Researcher: The target is Psb28, a photosystem II protein from Synechococcus. Where does this minibinder sit on it?

Target: MASIEFSPGIQEVPTQVRVLKSKTGNRGSAIFRFEDLKSDTQNILGMRMIDEEGELTTRNIRAKFLNGEFKALEVTYDMETEAEWDRFLRFMERFSAANQMGMA

Starting binder: DYENLTNDELRKIVEGYIDQFPKVTEDEAFEILGKITPVVDYVPFALYDELMDKTFEDMEKAGLISKAIVFNLN

Structure prediction before any mutation:
């Protein structure tokens, strides 16, 4: 089972994840968009990505506001090695399958 | 300050960043992506999707990325 949590025990599902990898280098990035969060946004310090292999984490979290109203969290997970990329892809395959996300 | 700008002004800022992709290295392109994302935090979702799609399309066209994958909640 694969899950994402901002607060321990509260599972969240992004509406979109955009993933890219540099052509010749080892850089990669994943950008998550979370709408309608269950977690309390005022106390979010990081995001945990949890599966059978363990946890991946990031603290690169930004809030999206329109007209003073919260609309989404945007989360970035940066990768600097092929191993990190391969590990993240395994997480994303498990997560997308478990949460009915389609790939394009 | 992006919160006080119109959608057209925000679009122009992002397009200015996108126009740099043919002129930069891969590492510089990831830095530019890091400048685009906070700008699109101030636009509606439809415009966000349009600008991010164009960002990735132009990075790929410039030979800066080998893979772009989008996962959407069904």
């Amino acid at each position: 089972m694969a899950s994402i949590e901002f607060s321990p025990g509260i599972q969240e599902v992004p509406t979109q994840v955009r993933v890219l990898k540099s052509k010749t280098g080892n850089r990669g990035s994943a950008i998550f968009r979370f709408e309608d969060l269950k977690s309390d946004t005022q106390n979010i310090l990081g995001m945990r990505m949890i599966d059978e292999e363990g946890e991946l984490t990031t603290r690169n979290i930004r809030a999206k506001f329109l007209n003073g109203e919260f609309k989404a969290l945007e989360v970035t997970y940066d990768m600097e090695t092929e191993a990190e990329w391969d590990r993240f892809l395994r997480f994303m395959e498990r997560f997308s399958a478990a949460n009915q996300m389609g790939m394009a | 300050d992006y919160e006080n700008l119109t959608n057209d002004e925000l679009r122009k800022i992002v397009e200015g960043y996108i126009d740099q992709f043919p002129k930069v290295t891969e590492d510089e392109a990831f830095e530019i992506l890091g400048k685009i994302t906070p700008v699109v935090d101030y636009v509606p979702f439809a415009l966000y999707d349009e600008l991010m799609d164009k960002t990735f399309e132009d990075m790929e066209k410039a030979g800066l990325i080998s893979k772009a994958i989008v996962f959407n909640l069904n």

Modeller: It covers a set of strands and nearby loops, rich in arginine and lysine. Its second and third helices lie against that surface, and its final strand pairs with the target's backbone. The structures and changes in binding are all computed, with nothing measured. Each candidate is compared with the reference, the best design so far.

Researcher: Binder F45, in the third helix, rests against target R33, E35, K64, K71 and A72. What does F45L do?

Modeller: It is expected to leave affinity about the same. Leucine keeps target R33, E35 and K64, suggesting that the ring's reach to K71 and A72 adds little.

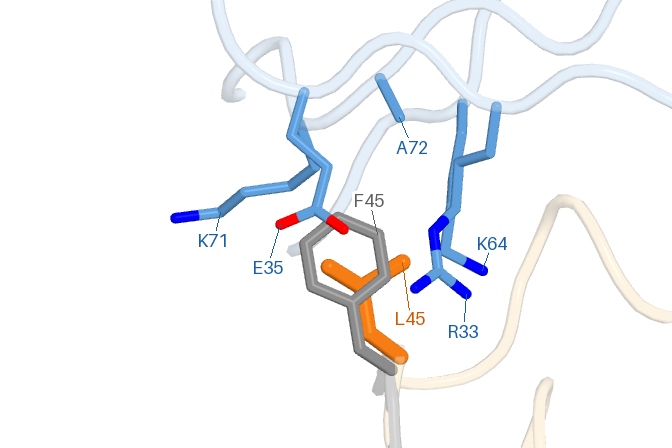
F45L is shown with the old side chain gray, the new one orange, and target R33, E35, K64, K71 and A72 blue. Throughout, dashed lines are the polar contacts of just the one model drawn; only those that persist from model to model count as bonds in the text.

Researcher: In the binder's strand, I69 pairs with the backbone of target V19 and touches M103. And I69F?

Modeller: That candidate is expected to be a weaker binder. The ring adds contact with target V19, but the binder's second helix loses contact with target L20 and I31. The extra bulk may disturb the fit elsewhere.

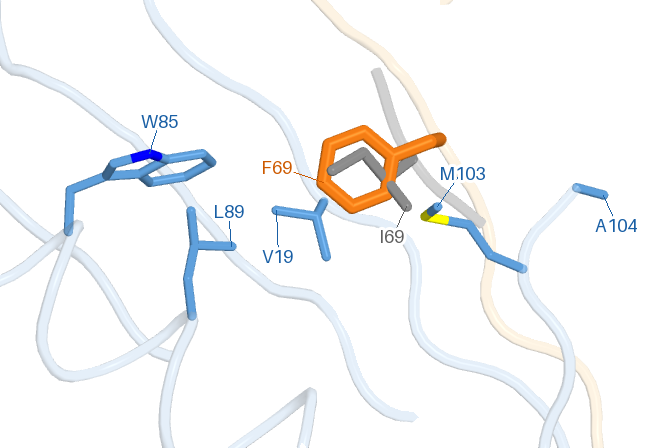
I69F appears beside target V19, W85, L89 and M103.

Researcher: Binder E26, in the second helix, hydrogen-bonds to target T24 and the loop backbone at T24 and G25. What about E26N?

Modeller: The substitution is expected to reduce affinity. Asparagine bonds to target S22 and T24 but loses the backbone bonds, probably because a short, neutral side chain engages this loop less well.

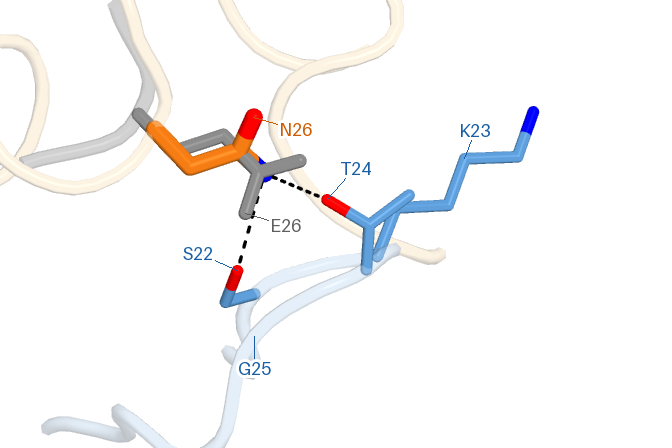
E26N is shown with target S22, K23, T24 and G25.

Researcher: Binder P38, also in the second helix, only grazes target R62. How does P38I fare?

Modeller: It is expected to enhance affinity, and becomes the reference. Isoleucine hardly meets target R62 either, but the backbone of binder T37 gains a hydrogen bond to it. Proline lacks the amide hydrogen used in helical bonding, so replacing it may let the helix settle better.

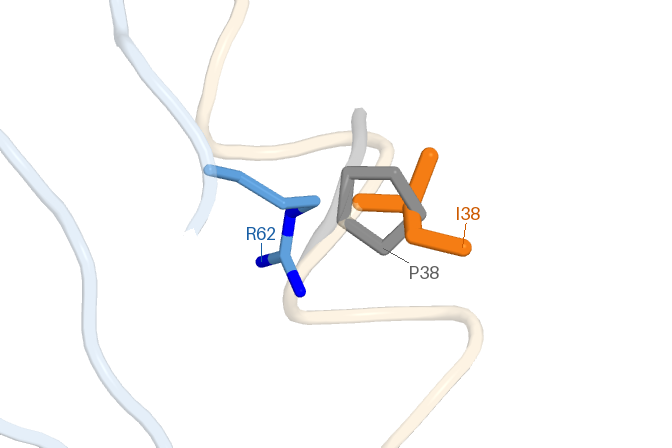
P38I appears next to target R62.

Researcher: In a binder loop, L64 makes a backbone hydrogen bond with target K23. What happens with L64Y?

Modeller: This is expected to be a much weaker binder. That bond survives, but binder E26 loses its bonds to the backbone of target K23 and T24. The larger side chain may unsettle the fit around that loop.

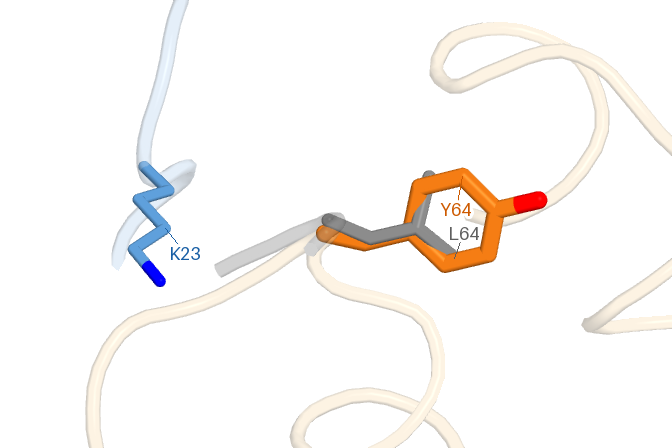
L64Y is drawn with target K23.

Researcher: Back at binder F45, lying against target R33, E35, K64, K71 and A72, what about F45W?

Modeller: Little change in affinity is expected. Tryptophan keeps the same partners. Together with leucine, it suggests a position that accepts hydrophobic side chains of different sizes.

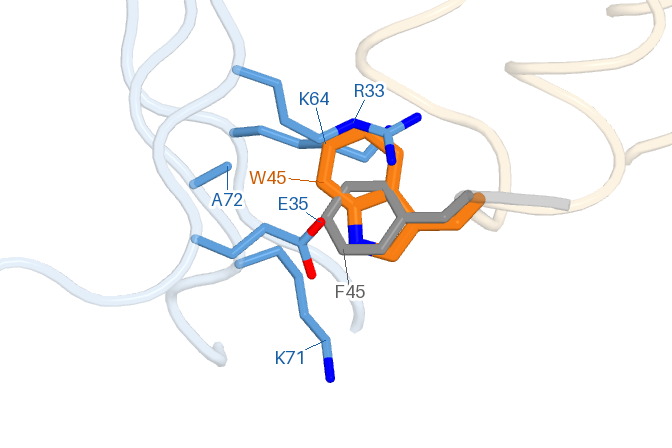
F45W sits among target R33, E35, K64, K71 and A72.

Researcher: Binder D53, in the third helix, forms a salt bridge with target R18. And D53E?

Modeller: It is expected to reduce affinity. The bridge remains, but binder D27 loses its bridge to target R27, and binder F30 leaves target L20. Accommodating the longer acid may shift the binder.

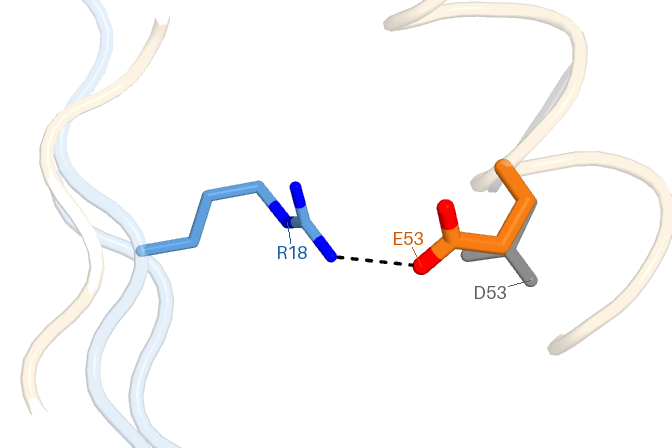
D53E is shown near target R18, with the old binder laid onto the new pose.

Researcher: Binder F30, in the second helix, nestles against target L20, S22, R27, G28 and S29. What does F30L do?

Modeller: A weaker binder is expected. Leucine retains only target R27. The broad, flat ring probably covers this patch in a way that a smaller, branched side chain cannot.

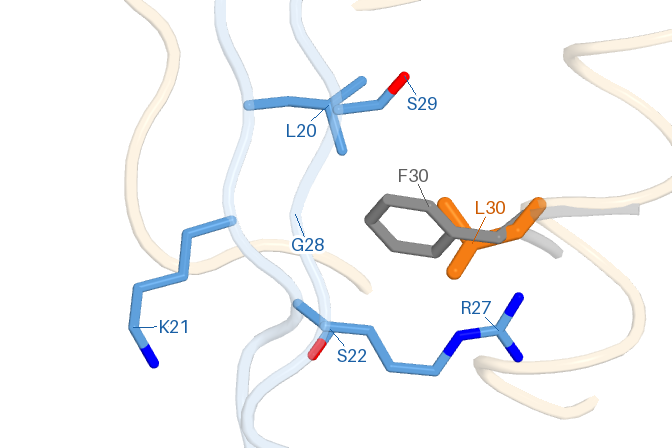
F30L appears with target L20, S22, R27, G28 and S29.

Researcher: What about L64F, at the binder loop residue whose backbone bonds to target K23?

Modeller: That is expected to reduce affinity greatly. The backbone bond persists, while binder E26 loses bonds to target S22 and K23. Since tyrosine behaves similarly, aromatic bulk is a likelier cause than its hydroxyl.

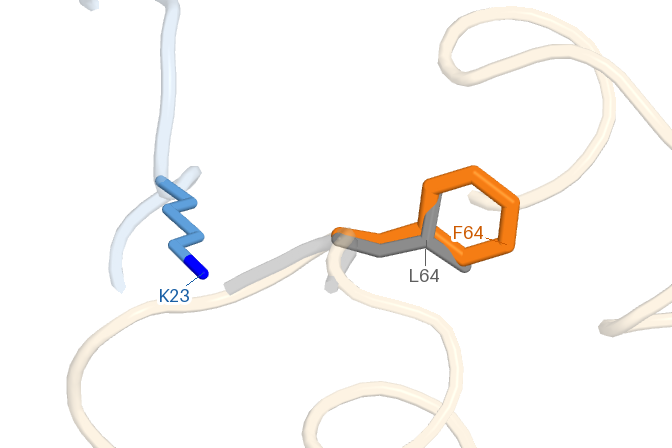
L64F is shown beside target K23.

Researcher: In the reference, binder E26 hydrogen-bonds to target S22 and T24 and the backbone of K23 and T24. How does E26Q compare?

Modeller: The candidate is expected to be a weaker binder. Glutamine keeps most of those bonds but loses target S22. It matches glutamate in length, so both amide substitutions point to a preference for the charged carboxylate.

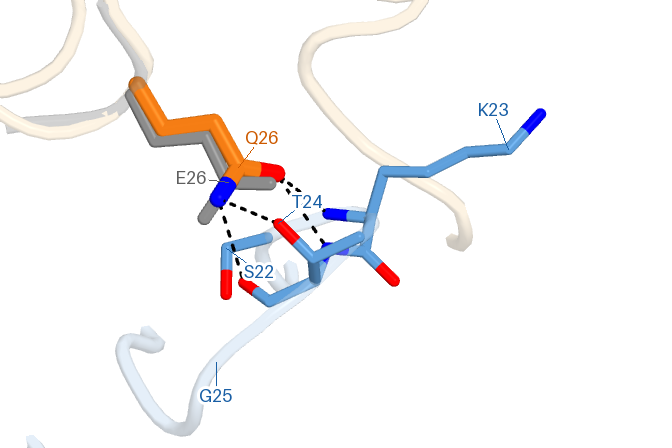
E26Q is drawn with target S22, K23, T24 and G25.

Researcher: Binder V70, in the strand, touches target Q16 and R18 and pairs with the backbone of A104. And V70E?

Modeller: It is expected to reduce affinity, despite a new hydrogen bond to target Q16 and a salt bridge to R18. Valine favors strands, and the new bonds may not repay losing that preference and stripping water from a charge.

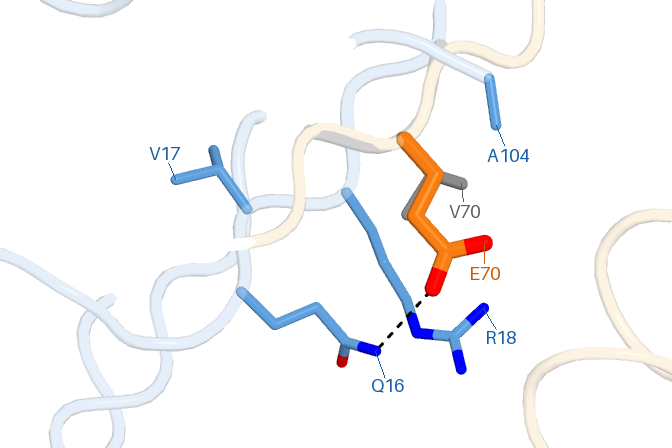
V70E appears with target Q16, V17, R18 and A104.

Researcher: Binder Y48, in the third helix, leans on target E74 and hydrogen-bonds to it. What follows from Y48W?

Modeller: This one is expected to be a weaker binder. Tryptophan lies against target R18 and R33 instead, so the likely cost is a polar bond lost with none to replace it.

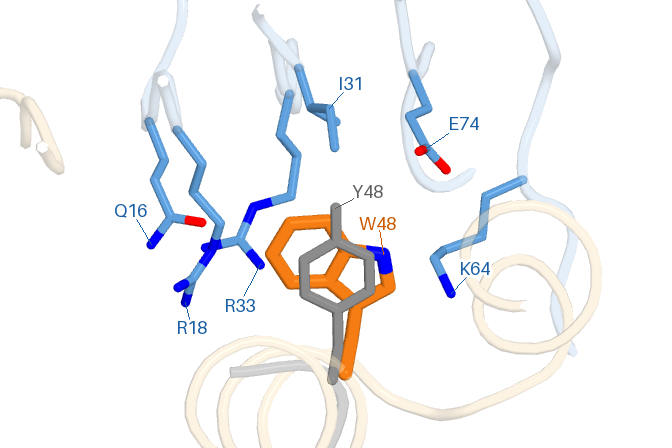
Y48W is shown with target R18, R33, K64 and E74.

Researcher: Further along that helix, binder F56 contacts target R18 and L20. What about F56A?

Modeller: It is expected to be a stronger binder, and the substitution joins P38I in the reference. Alanine only brushes target L20, while binder Y48 gains contact with target R33. The contacts do not readily explain the gain, though removing the ring may relieve crowding.

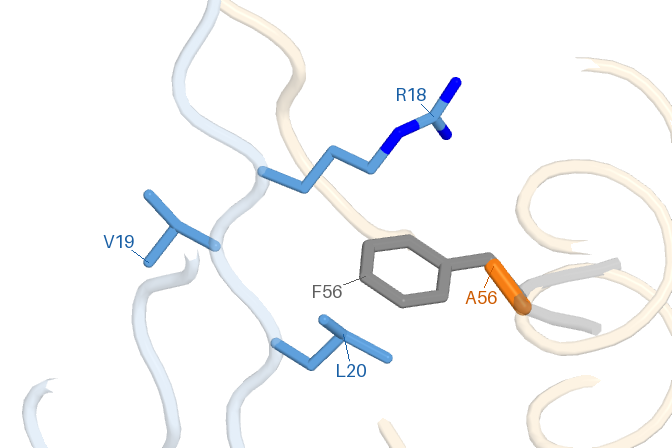
F56A appears beside target R18, V19 and L20.

Researcher: Binder Y48 now touches target R33 as well as bonding to E74. How does Y48E fare?

Modeller: Predicted affinity is about level, so tyrosine stays. Glutamate forms salt bridges with target R33 and K64 but sits near the like charge of E74. The new polar bonds may offset both that repulsion and the lost tyrosine contacts.

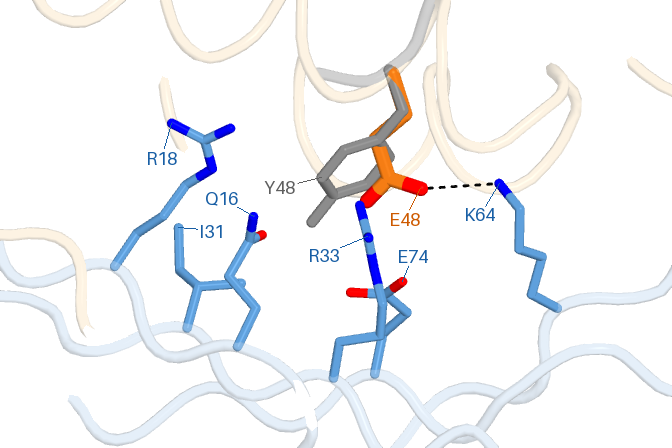
Y48E is drawn with target R18, R33, K64 and E74.

Researcher: And D53H, where the binder's aspartate bridges to target R18?

Modeller: The substitution is expected to reduce affinity. Histidine touches and hydrogen-bonds to target R18, but the salt bridge is gone. Alongside glutamate, this suggests that both charge and short reach matter.

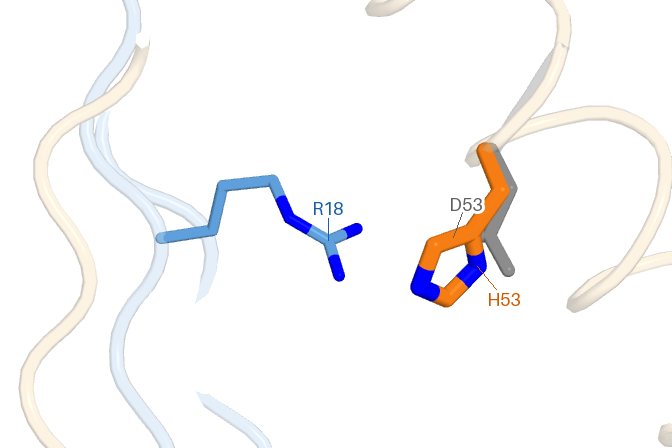
D53H is shown near target R18, with the old binder superimposed on the new pose.

Researcher: Binder D41, in the second helix, bridges to target R62, bonds through its backbone to K64, and lies near the like-charged E74. What does D41L do?

Modeller: Affinity is expected to stay much the same, so the reference stands. Leucine touches those same residues and keeps the backbone bond. Losing an attraction and a repulsion together may roughly cancel out.

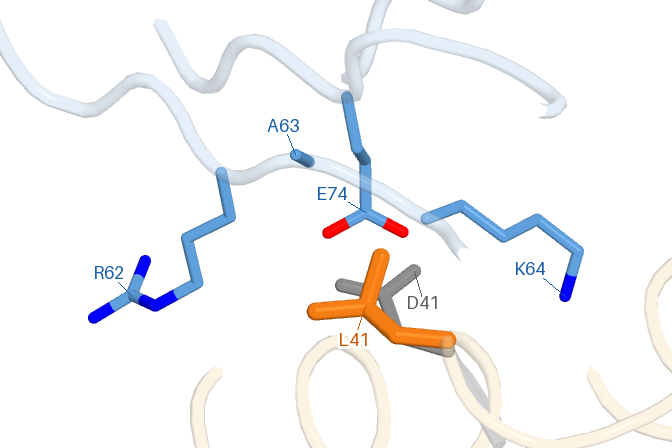
D41L appears with target R62, A63, K64 and E74.

Researcher: Which design comes out best overall?

Modeller: P38I/F56A, which is expected to be a much stronger binder than the start and has a confidently predicted interface.

Final binder: DYENLTNDELRKIVEGYIDQFPKVTEDEAFEILGKITIVVDYVPFALYDELMDKTAEDMEKAGLISKAIVFNLN

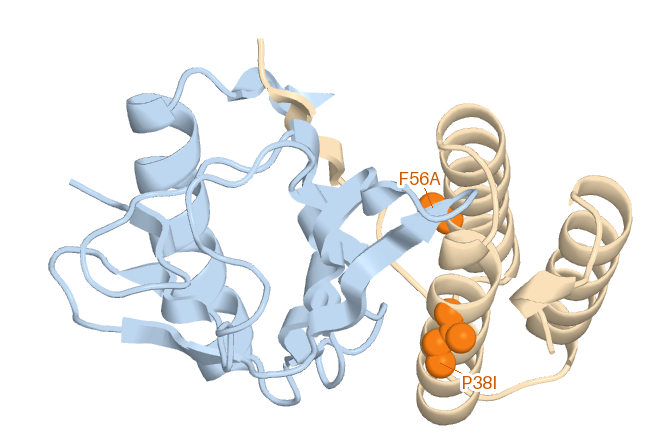
The final complex shows the target pale blue and the binder pale orange, with the P38I/F56A side chains as orange spheres.

Researcher: So what does this target want from a binder?

Modeller: The predictions favor glutamate at binder position 26 for the target's S22 to T24 loop, phenylalanine at 30 for the neighboring patch, and aspartate at 53 for target R18. In the binder's pairing strand, they favor the branched I69 and V70. Binder F71 against a largely hydrophobic patch and D49 bridging target R18 and R33 also support the modelled interface, though neither is varied.

In the binder's helices, the predictions prefer isoleucine to proline at 38 and alanine to phenylalanine at 56. They tolerate leucine or tryptophan at 45, leucine at 41 and glutamate at 48. They disfavor tryptophan at 48, phenylalanine at 69, glutamate at 70 and, most strongly, tyrosine or phenylalanine at 64.